The target, a PqqD family protein from Chromatiales: MCMPLSPSTLLQLHTDIRQTRVSDEGIILRQEDGEILVVNEVAIRFVELIDGNRNLDELTDILLQEYKVDRSTLADDLAEYASELISHNVLSITAS

The starting antibody Fv: VH: EVQLVESGGGLVKPGGSLKLSCAASGFSFGIYDMSWVRQTPEKRLEWVAMIRAGSGNTYYPDSVKGRFTISRDNAKNTLYLQMSSLRSEDTAMYYCARIYQSSRFDYWGQGTLVTVSS VL: DIQMTQSPASQSASLGESVTITCLASQTIYSILAWYQQKPGKSPQLLIYAASYLADGVPSRFSGSGSGTKFSFKISSLQAEDFVSYYCQQGFLSKYTFGGGTKLEIK

Predicted starting complex, target first:
Amino acid sequence: MCMPLSPSTLLQLHTDIRQTRVSDEGIILRQEDGEILVVNEVAIRFVELIDGNRNLDELTDILLQEYKVDRSTLADDLAEYASELISHNVLSITAS
Amino acid sequence: EVQLVESGGGLVKPGGSLKLSCAASGFSFGIYDMSWVRQTPEKRLEWVAMIRAGSGNTYYPDSVKGRFTISRDNAKNTLYLQMSSLRSEDTAMYYCARIYQSSRFDYWGQGTLVTVSS
Amino acid sequence: DIQMTQSPASQSASLGESVTITCLASQTIYSILAWYQQKPGKSPQLLIYAASYLADGVPSRFSGSGSGTKFSFKISSLQAEDFVSYYCQQGFLSKYTFGGGTKLEIK
Repeated sequence: MCMPLSPSTLLQLHTDIRQTRVSDEGIILRQEDGEILVVNEVAIRFVELIDGNRNLDELTDILLQEYKVDRSTLADDLAEYASELISHNVLSITAS
Repeated sequence: EVQLVESGGGLVKPGGSLKLSCAASGFSFGIYDMSWVRQTPEKRLEWVAMIRAGSGNTYYPDSVKGRFTISRDNAKNTLYLQMSSLRSEDTAMYYCARIYQSSRFDYWGQGTLVTVSS
Repeated sequence: DIQMTQSPASQSASLGESVTITCLASQTIYSILAWYQQKPGKSPQLLIYAASYLADGVPSRFSGSGSGTKFSFKISSLQAEDFVSYYCQQGFLSKYTFGGGTKLEIK
């Protein structure tokens, strides 16, 4: 059973993750096994904003200032981005 | 409920022009890279154009570069493909597709047929 | 350009059997490889991404494996609806190329 991420979910990057921009996309490296993930420009910006102190609502509000999209659909899309990155061991949910 | 609906296909003579449209709904169109992918009568799938969400940069394979132009109107949730100098080998079903994380096409429209014949 | 060589071009099999389709990339694409199913008269549908991850709603009888240049796609316990066409696709560095496709036919 998969539970959807709530807007109050706090996220952080795993410590072995490195990310960088290459041209107009993002590269995420898991250093432990060398796996490379490619993400688009919006997703790498989302990852750059994750500092351990922001929840999904706060991340959504920041990206709303940068992209002209509907808030409710953006919140859903960002929750989906986060869920995929958690499944790849790039992000984790921060306990209280 | 992601939907992509193509239109604008038809019969055109070699050397002619045609503009395809794709109406998008059910997702944040402005944060996704978008693409046109065609399927030839021989059933080969060929990527023909991509446009970035953020930068708006466009990319094309050599086979269509200089003849095709992809564009988007984020306010209207619409993707376009302007085709010019059409050749018989451009005959194909043209699909609008959403790119997920720069790597795959996770949603496709039903396609619009372009036939280039003398 | 990265060339994708997909084999076989066609394959016959019976209900309940397993089949394996392969794709070879002309250079490393790491794991940036997707598999699609296409039913007659329909657009392609994503089945597998990142070489081995199932897209939402895809039955577990579909699986993928591989990295680098060699990739495999397997259907276990074939169902009647699986006798359609399949394509691989690489997406490394904003270039997209497809394999030539495999038509799966009932024996």

The site combined a helical face, running past Leu74, Asp77, Tyr81 and Glu84 to His88, with the Glu35 to Val38 strand, the acidic pair Asp24 and Glu25, and nearby Asn40, Val42 and Tyr67. Antibody residues are marked heavy-chain or light-chain, and unmarked ones are the target's. Numbering is sequential along each chain and follows no antibody scheme. All structures and changes in binding were computed, and none was checked by experiment.

The first mutant paired heavy-chain G30N with light-chain S94A, and predicted binding suffered badly. The CDR-H1 glycine had grazed Tyr67 and Val69, and the CDR-L3 serine had hydrogen-bonded to Glu25. Alanine lacks that hydroxyl, but the mutant could not be placed reliably, so the cause stayed open.

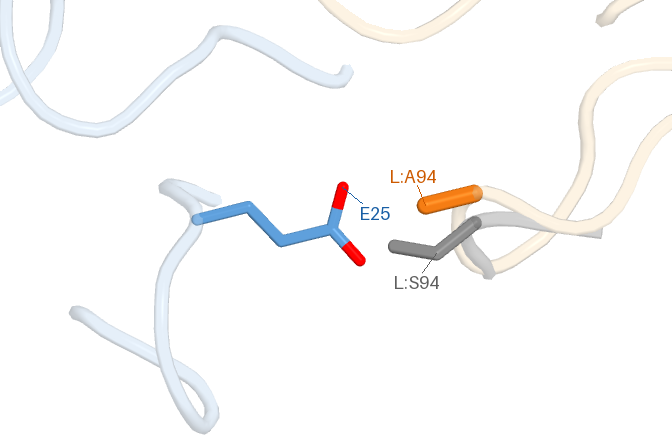
Light-chain S94A, laid onto the parent's pose beside Glu25, with the old side chain gray, the new orange and target residues blue. These views use one predicted model apiece and draw its polar contacts as dashes; the text follows the consensus of the predictions, so the two can differ.

Heavy-chain S28L and G30F with light-chain L93Y, in CDR-L3, were estimated to diminish binding greatly. No trustworthy complex emerged. Heavy-chain Ser28, in CDR-H1, had hydrogen-bonded to Thr73, Asp77 and the Leu74 backbone, a polar niche that leucine would probably fit poorly.

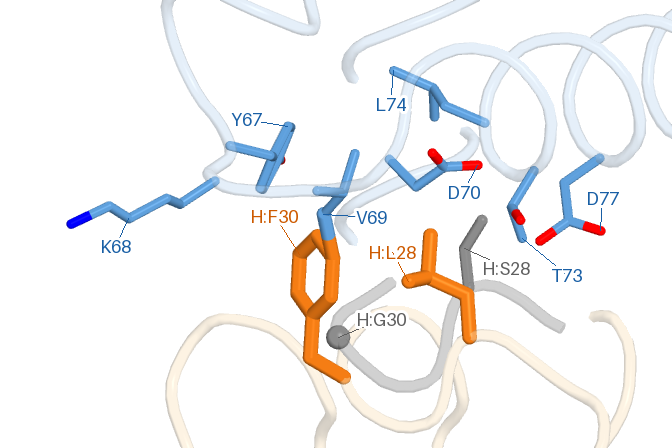
Heavy-chain S28L and G30F with Tyr67, Val69, Thr73, Leu74 and Asp77.

Modelled on the target, the heavy-chain Y100F and Q101G mutant appeared a stronger binder, and it became the parent sequence. In CDR-H3, phenylalanine kept tyrosine's contacts with Glu80 and Tyr81 and added Glu84. Glycine gave up glutamine's contact with Val39 but bonded to Asn40 backbone to backbone. Heavy-chain Asp33 now met Asn40, and heavy-chain Ser102 rested against Glu25 and Val38, suggesting that the trimmed loop seated more closely.

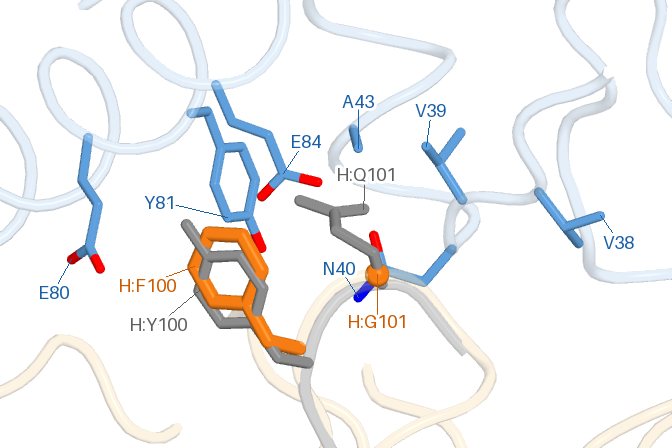
Heavy-chain Y100F and Q101G with Val39, Asn40, Glu80, Tyr81 and Glu84.

With heavy-chain S28D and R104H and light-chain Y49D, the complex was expected to form far less readily. Its geometry was uncertain, but charge repulsion was plausible. One new carboxylate replaced a partner of Asp77, another replaced a framework ring lying against Glu84, and the arginine that had salt-bridged Glu84 was gone.

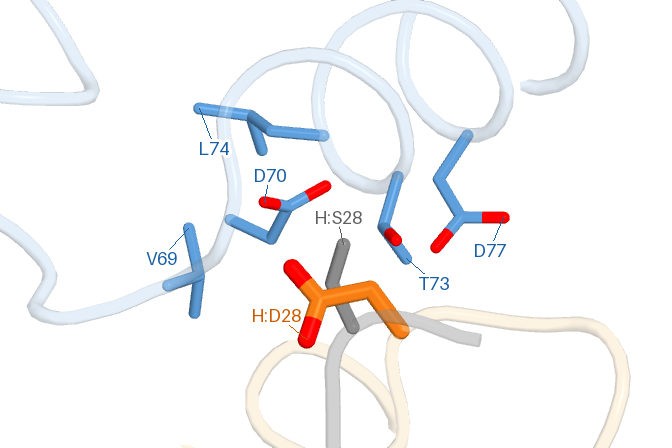
Heavy-chain S28D with Val69, Thr73, Leu74 and Asp77.

The mutant carrying heavy-chain Y32W and light-chain Y53F was computed to associate far less readily than its parent. In CDR-H1, tryptophan kept the bond to Asp77 but lost Tyr81, while the CDR-L2 phenylalanine kept His88 and added Ser87. Heavy-chain Ile31 and Gly101 both lost their backbone bonds to Asn40, perhaps because the larger ring displaced the loops.

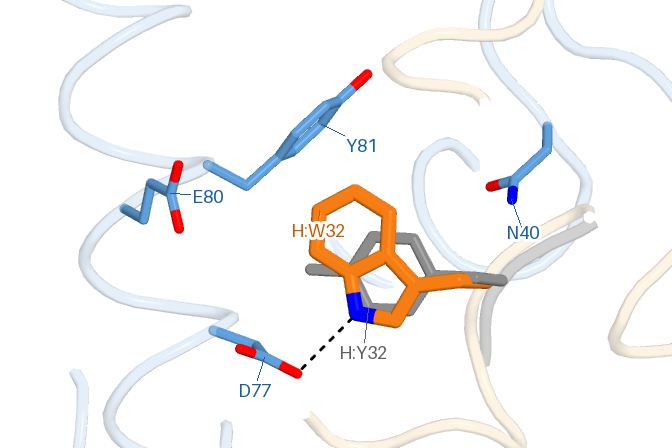
Heavy-chain Y32W with Asn40, Asp77, Glu80 and Tyr81.

As for heavy-chain D33N and Y59G with light-chain D56E, predicted binding fell sharply. The asparagine still met Asn40, and the glutamate only brushed the target's N-terminus. Glycine, however, removed a CDR-H2 ring that had lain against Asp24 and hydrogen-bonded to it. Heavy-chain Arg52 also lost its salt bridge there, making that patch the likeliest culprit.

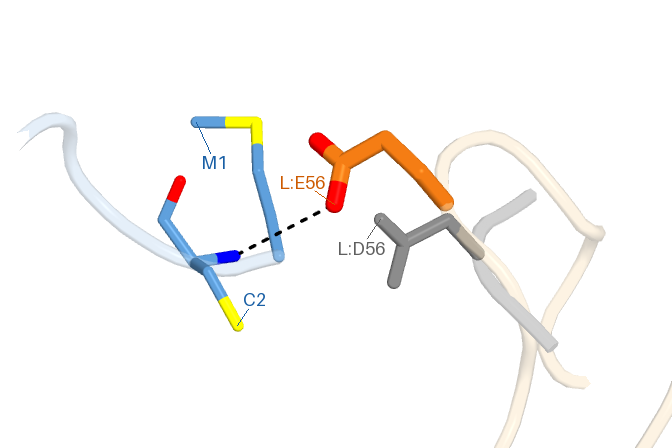
Light-chain D56E with Met1 and Cys2.

The calculation had light-chain I32M and Y53S diminishing binding. Methionine, in CDR-L1, kept Val38 and reached Leu37, but serine hardly reached His88, where tyrosine had rested. That loss, with the broken bond between heavy-chain Gly101 and Asn40, may have outweighed the gain.

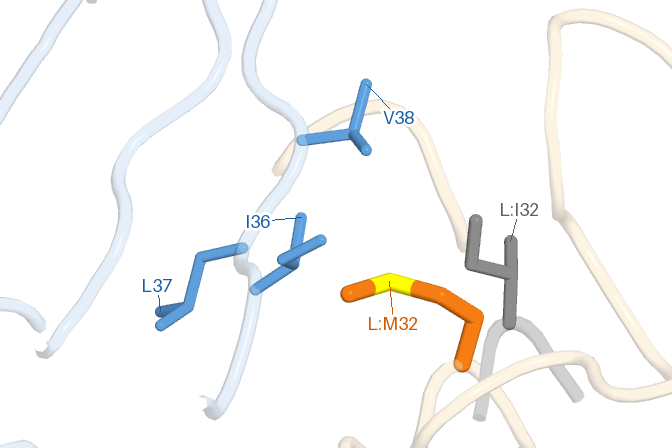
Light-chain I32M with Ile36, Leu37 and Val38.

Heavy-chain G26Y with light-chain Y53R looked a weaker binder in the model. The new CDR-H1 tyrosine found no lasting partner. Arginine kept the contact with His88, hydrogen-bonded to it and salt-bridged Glu35, but it also approached Arg30, whose positive charge may have offset those gains.

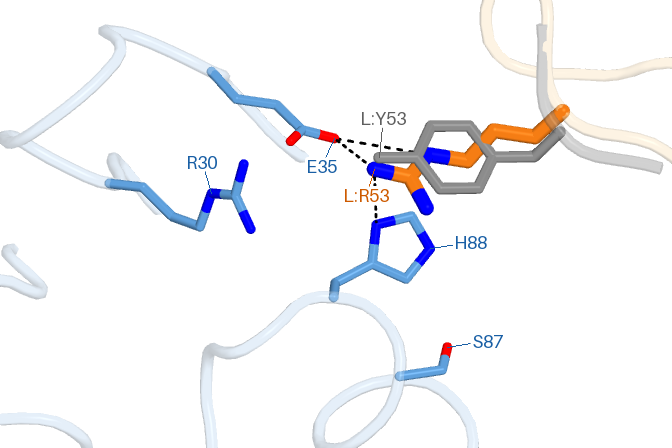
Light-chain Y53R with Arg30, Glu35, Ser87 and His88.

Given heavy-chain S102N and S103N plus light-chain S94G, the complex was predicted to form more readily, and this became the parent sequence. Heavy-chain Ser102 had bonded to Glu25, whereas its replacement lay against Leu37 and hydrogen-bonded to the Val38 backbone through both main chain and side chain. Heavy-chain Asn103 took over Glu25 from a previously idle position, and the light-chain change remained peripheral. An amide can both donate and accept hydrogen bonds, which suits an exposed strand. This apparently compensated for heavy-chain Phe100 releasing Glu80 and Glu84, and heavy-chain Gly101 losing its bond to Asn40.

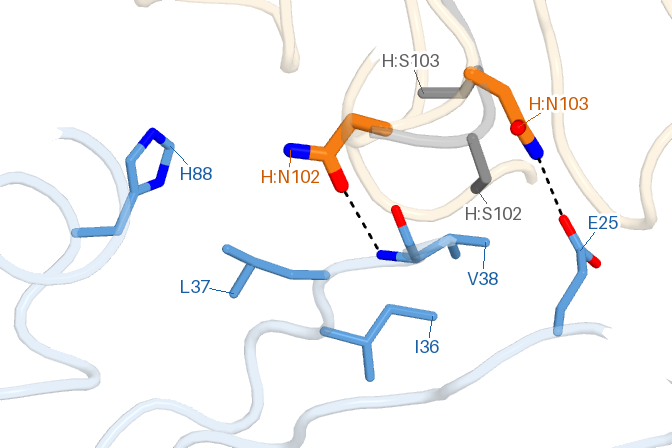
Heavy-chain S102N and S103N with Glu25, Leu37 and Val38, the old binder laid onto the new pose.

The heavy-chain G54V and light-chain L93N mutant was computed to associate about as readily as the parent sequence, which was retained. In CDR-H2, valine pressed against Glu41 and Tyr67, which glycine had only skimmed, while the asparagine held nothing steadily. Heavy-chain Ile31 lost Leu74 and heavy-chain Asp33 lost Asn40, so packing seemed merely to have moved.

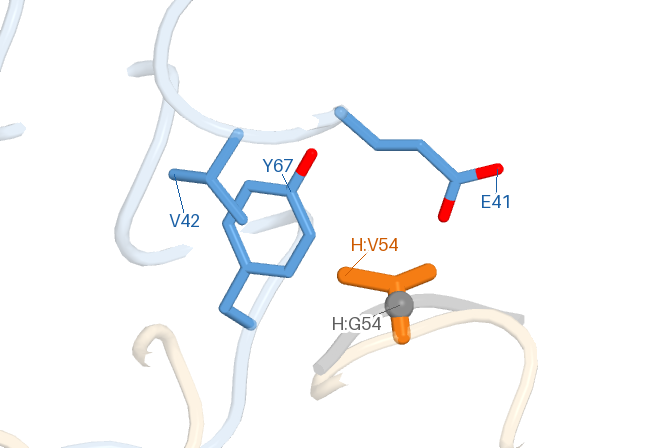
Heavy-chain G54V with Glu41, Val42 and Tyr67.

Under heavy-chain I31E with light-chain Y49P and Y53F, predicted binding suffered severely, and no dependable pose was found. The isoleucine had nestled among Val42, Tyr67 and Leu74, an unwelcoming place for a charge. Proline removed a ring that had contacted Glu84 and His88. Either might have sufficed.

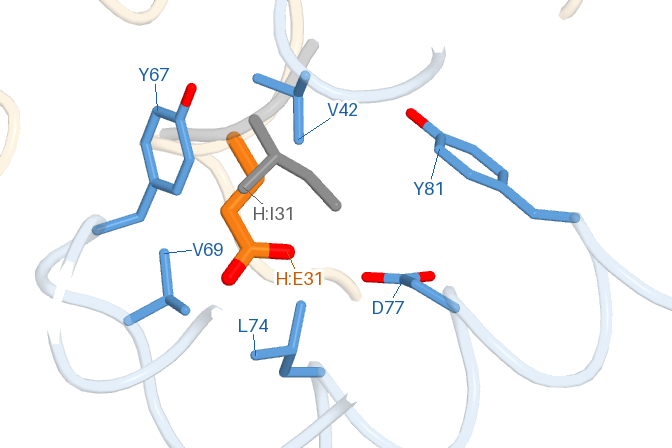
Heavy-chain I31E, laid onto the parent's pose, with Val42, Tyr67, Leu74 and Asp77.

Heavy-chain Y59H and light-chain I32D were estimated to reduce binding. Histidine preserved the hydrogen bond to Asp24 without tyrosine's packing, and aspartate largely let go of Val38, a nonpolar neighbour presumably better matched by isoleucine.

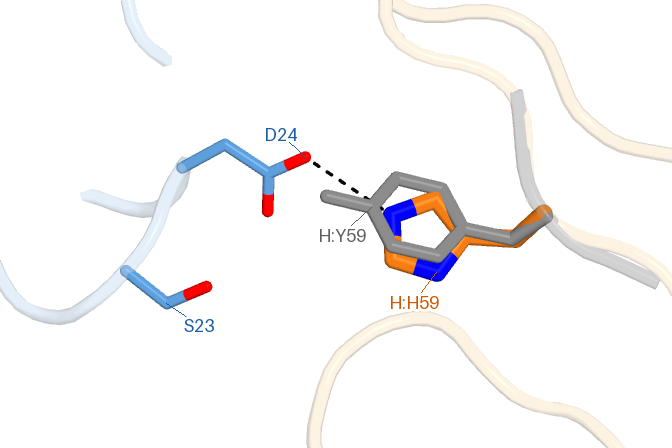
Heavy-chain Y59H with Ser23 and Asp24.

When modelled, the light-chain S31G and I32V mutant seemed no different as a binder and was not kept. Glycine lost serine's hydrogen bond to Glu35, and the shorter valine scarcely reached Val38. Neither CDR-L1 contact appeared essential, hinting that any harm from the preceding aspartate came from its charge.

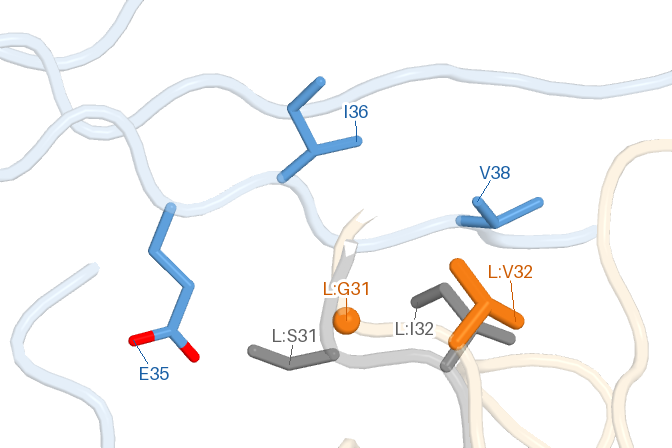
Light-chain S31G and I32V with Glu35, Ile36 and Val38.

After heavy-chain Y59R and light-chain A50K, the complex was expected to form about as readily, so the parent sequence stood. Arginine replaced tyrosine's hold on Asp24 with a salt bridge. Lysine, where alanine had been idle in CDR-L2, salt-bridged Glu35, touched Leu37 and bonded to the Ile36 backbone. Light-chain Tyr49 lost its bond to His88, but the contacts did not fully explain the lack of gain.

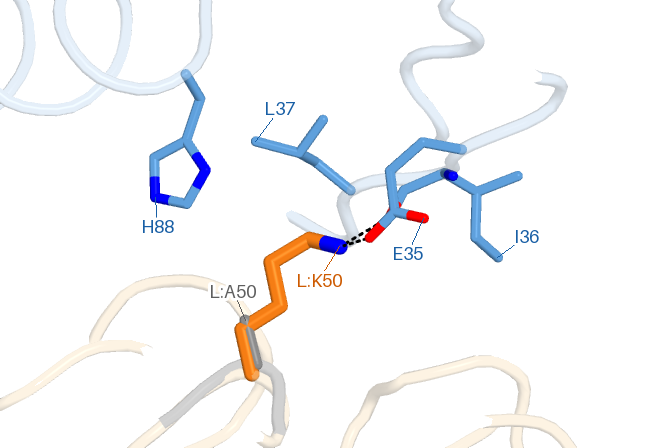
Light-chain A50K with Glu35, Ile36, Leu37 and His88.

A mutant combining heavy-chain G30A and G54V with light-chain G94S was predicted to associate much like its parent and was set aside. Alanine and the restored serine made only glancing contacts. Valine again met Glu41 and Tyr67, and again the neighbouring contacts with Leu74 and Asn40 went, now along with heavy-chain Ser55's bond to Glu41.

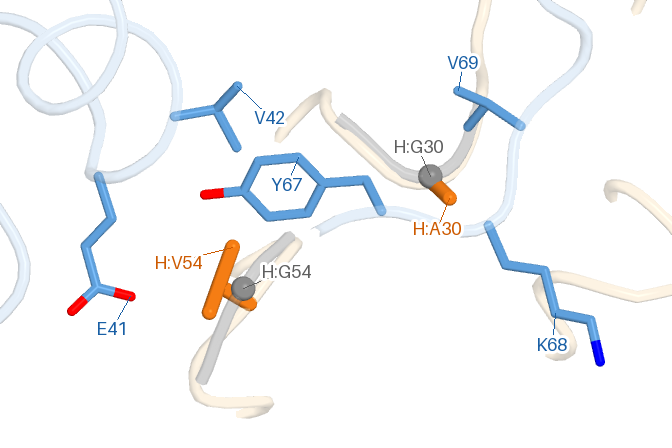
Heavy-chain G30A and G54V with Glu41, Tyr67, Lys68 and Val69.

With heavy-chain S28K and N103H, computed binding dropped steeply. The antibody could not be positioned with confidence. Lysine was probably too long for the serine's niche, despite the negative charge of Asp77, though histidine may also have disturbed the bond to Glu25.

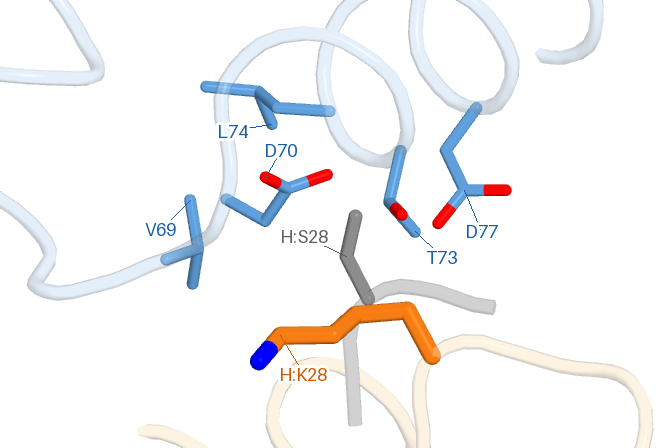
Heavy-chain S28K with Val69, Thr73, Leu74 and Asp77.

Heavy-chain G54R and S55V weakened binding, by the model's estimate. Arginine leaned on Tyr67 without forming a salt bridge to Glu41, and valine lost the backbone bond that serine had made to that glutamate. The two mutations may have reshaped the CDR-H2 turn.

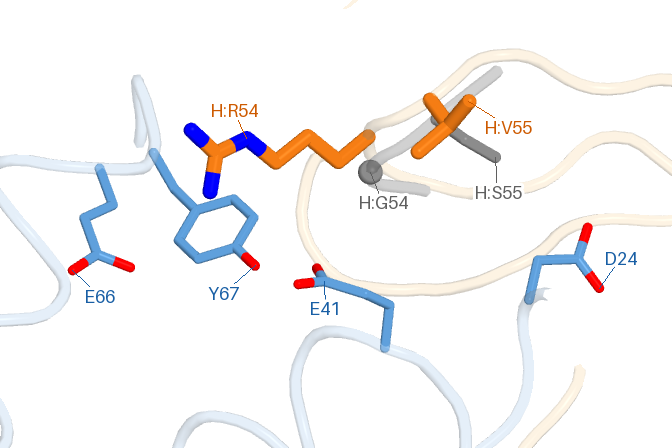
Heavy-chain G54R and S55V with Asp24, Glu41, Glu66 and Tyr67.

The best design carried heavy-chain Y100F, Q101G, S102N and S103N with light-chain S94G. It was predicted to bind far better than the starting antibody, through a confidently modelled interface.

Its sequence: VH: EVQLVESGGGLVKPGGSLKLSCAASGFSFGIYDMSWVRQTPEKRLEWVAMIRAGSGNTYYPDSVKGRFTISRDNAKNTLYLQMSSLRSEDTAMYYCARIFGNNRFDYWGQGTLVTVSS VL: DIQMTQSPASQSASLGESVTITCLASQTIYSILAWYQQKPGKSPQLLIYAASYLADGVPSRFSGSGSGTKFSFKISSLQAEDFVSYYCQQGFLGKYTFGGGTKLEIK

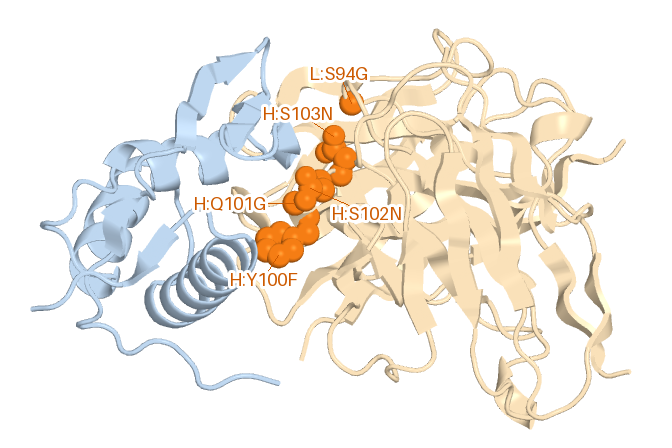
The final complex, target pale blue and antibody pale orange, with side chains that differ from the start as orange spheres.

On the helical face, the predictions favored a small hydrogen-bonding heavy-chain Ser28 beside Asp77, a hydrophobic heavy-chain Ile31 against Val42, Tyr67 and Leu74, and the rings of heavy-chain Tyr32 and Phe100 on Tyr81. Heavy-chain Arg104 countered Glu84, and light-chain Tyr49 and Tyr53 covered His88. At the acidic pair, they favored a positive heavy-chain Arg52, with tyrosine or arginine at heavy-chain position 59. The gains centred on CDR-H3, where heavy-chain Gly101 preceded amides that reached the Val38 backbone and Glu25.

Because mutations came in groups, individual roles remained inferences. With that caveat, the predictions argued against bulk or charge at heavy-chain position 28, tryptophan at heavy-chain position 32, carboxylates facing acidic or nonpolar patches, and cutting the interface tyrosines down to small residues. Extra contacts at Glu35 or Tyr67 brought no predicted benefit.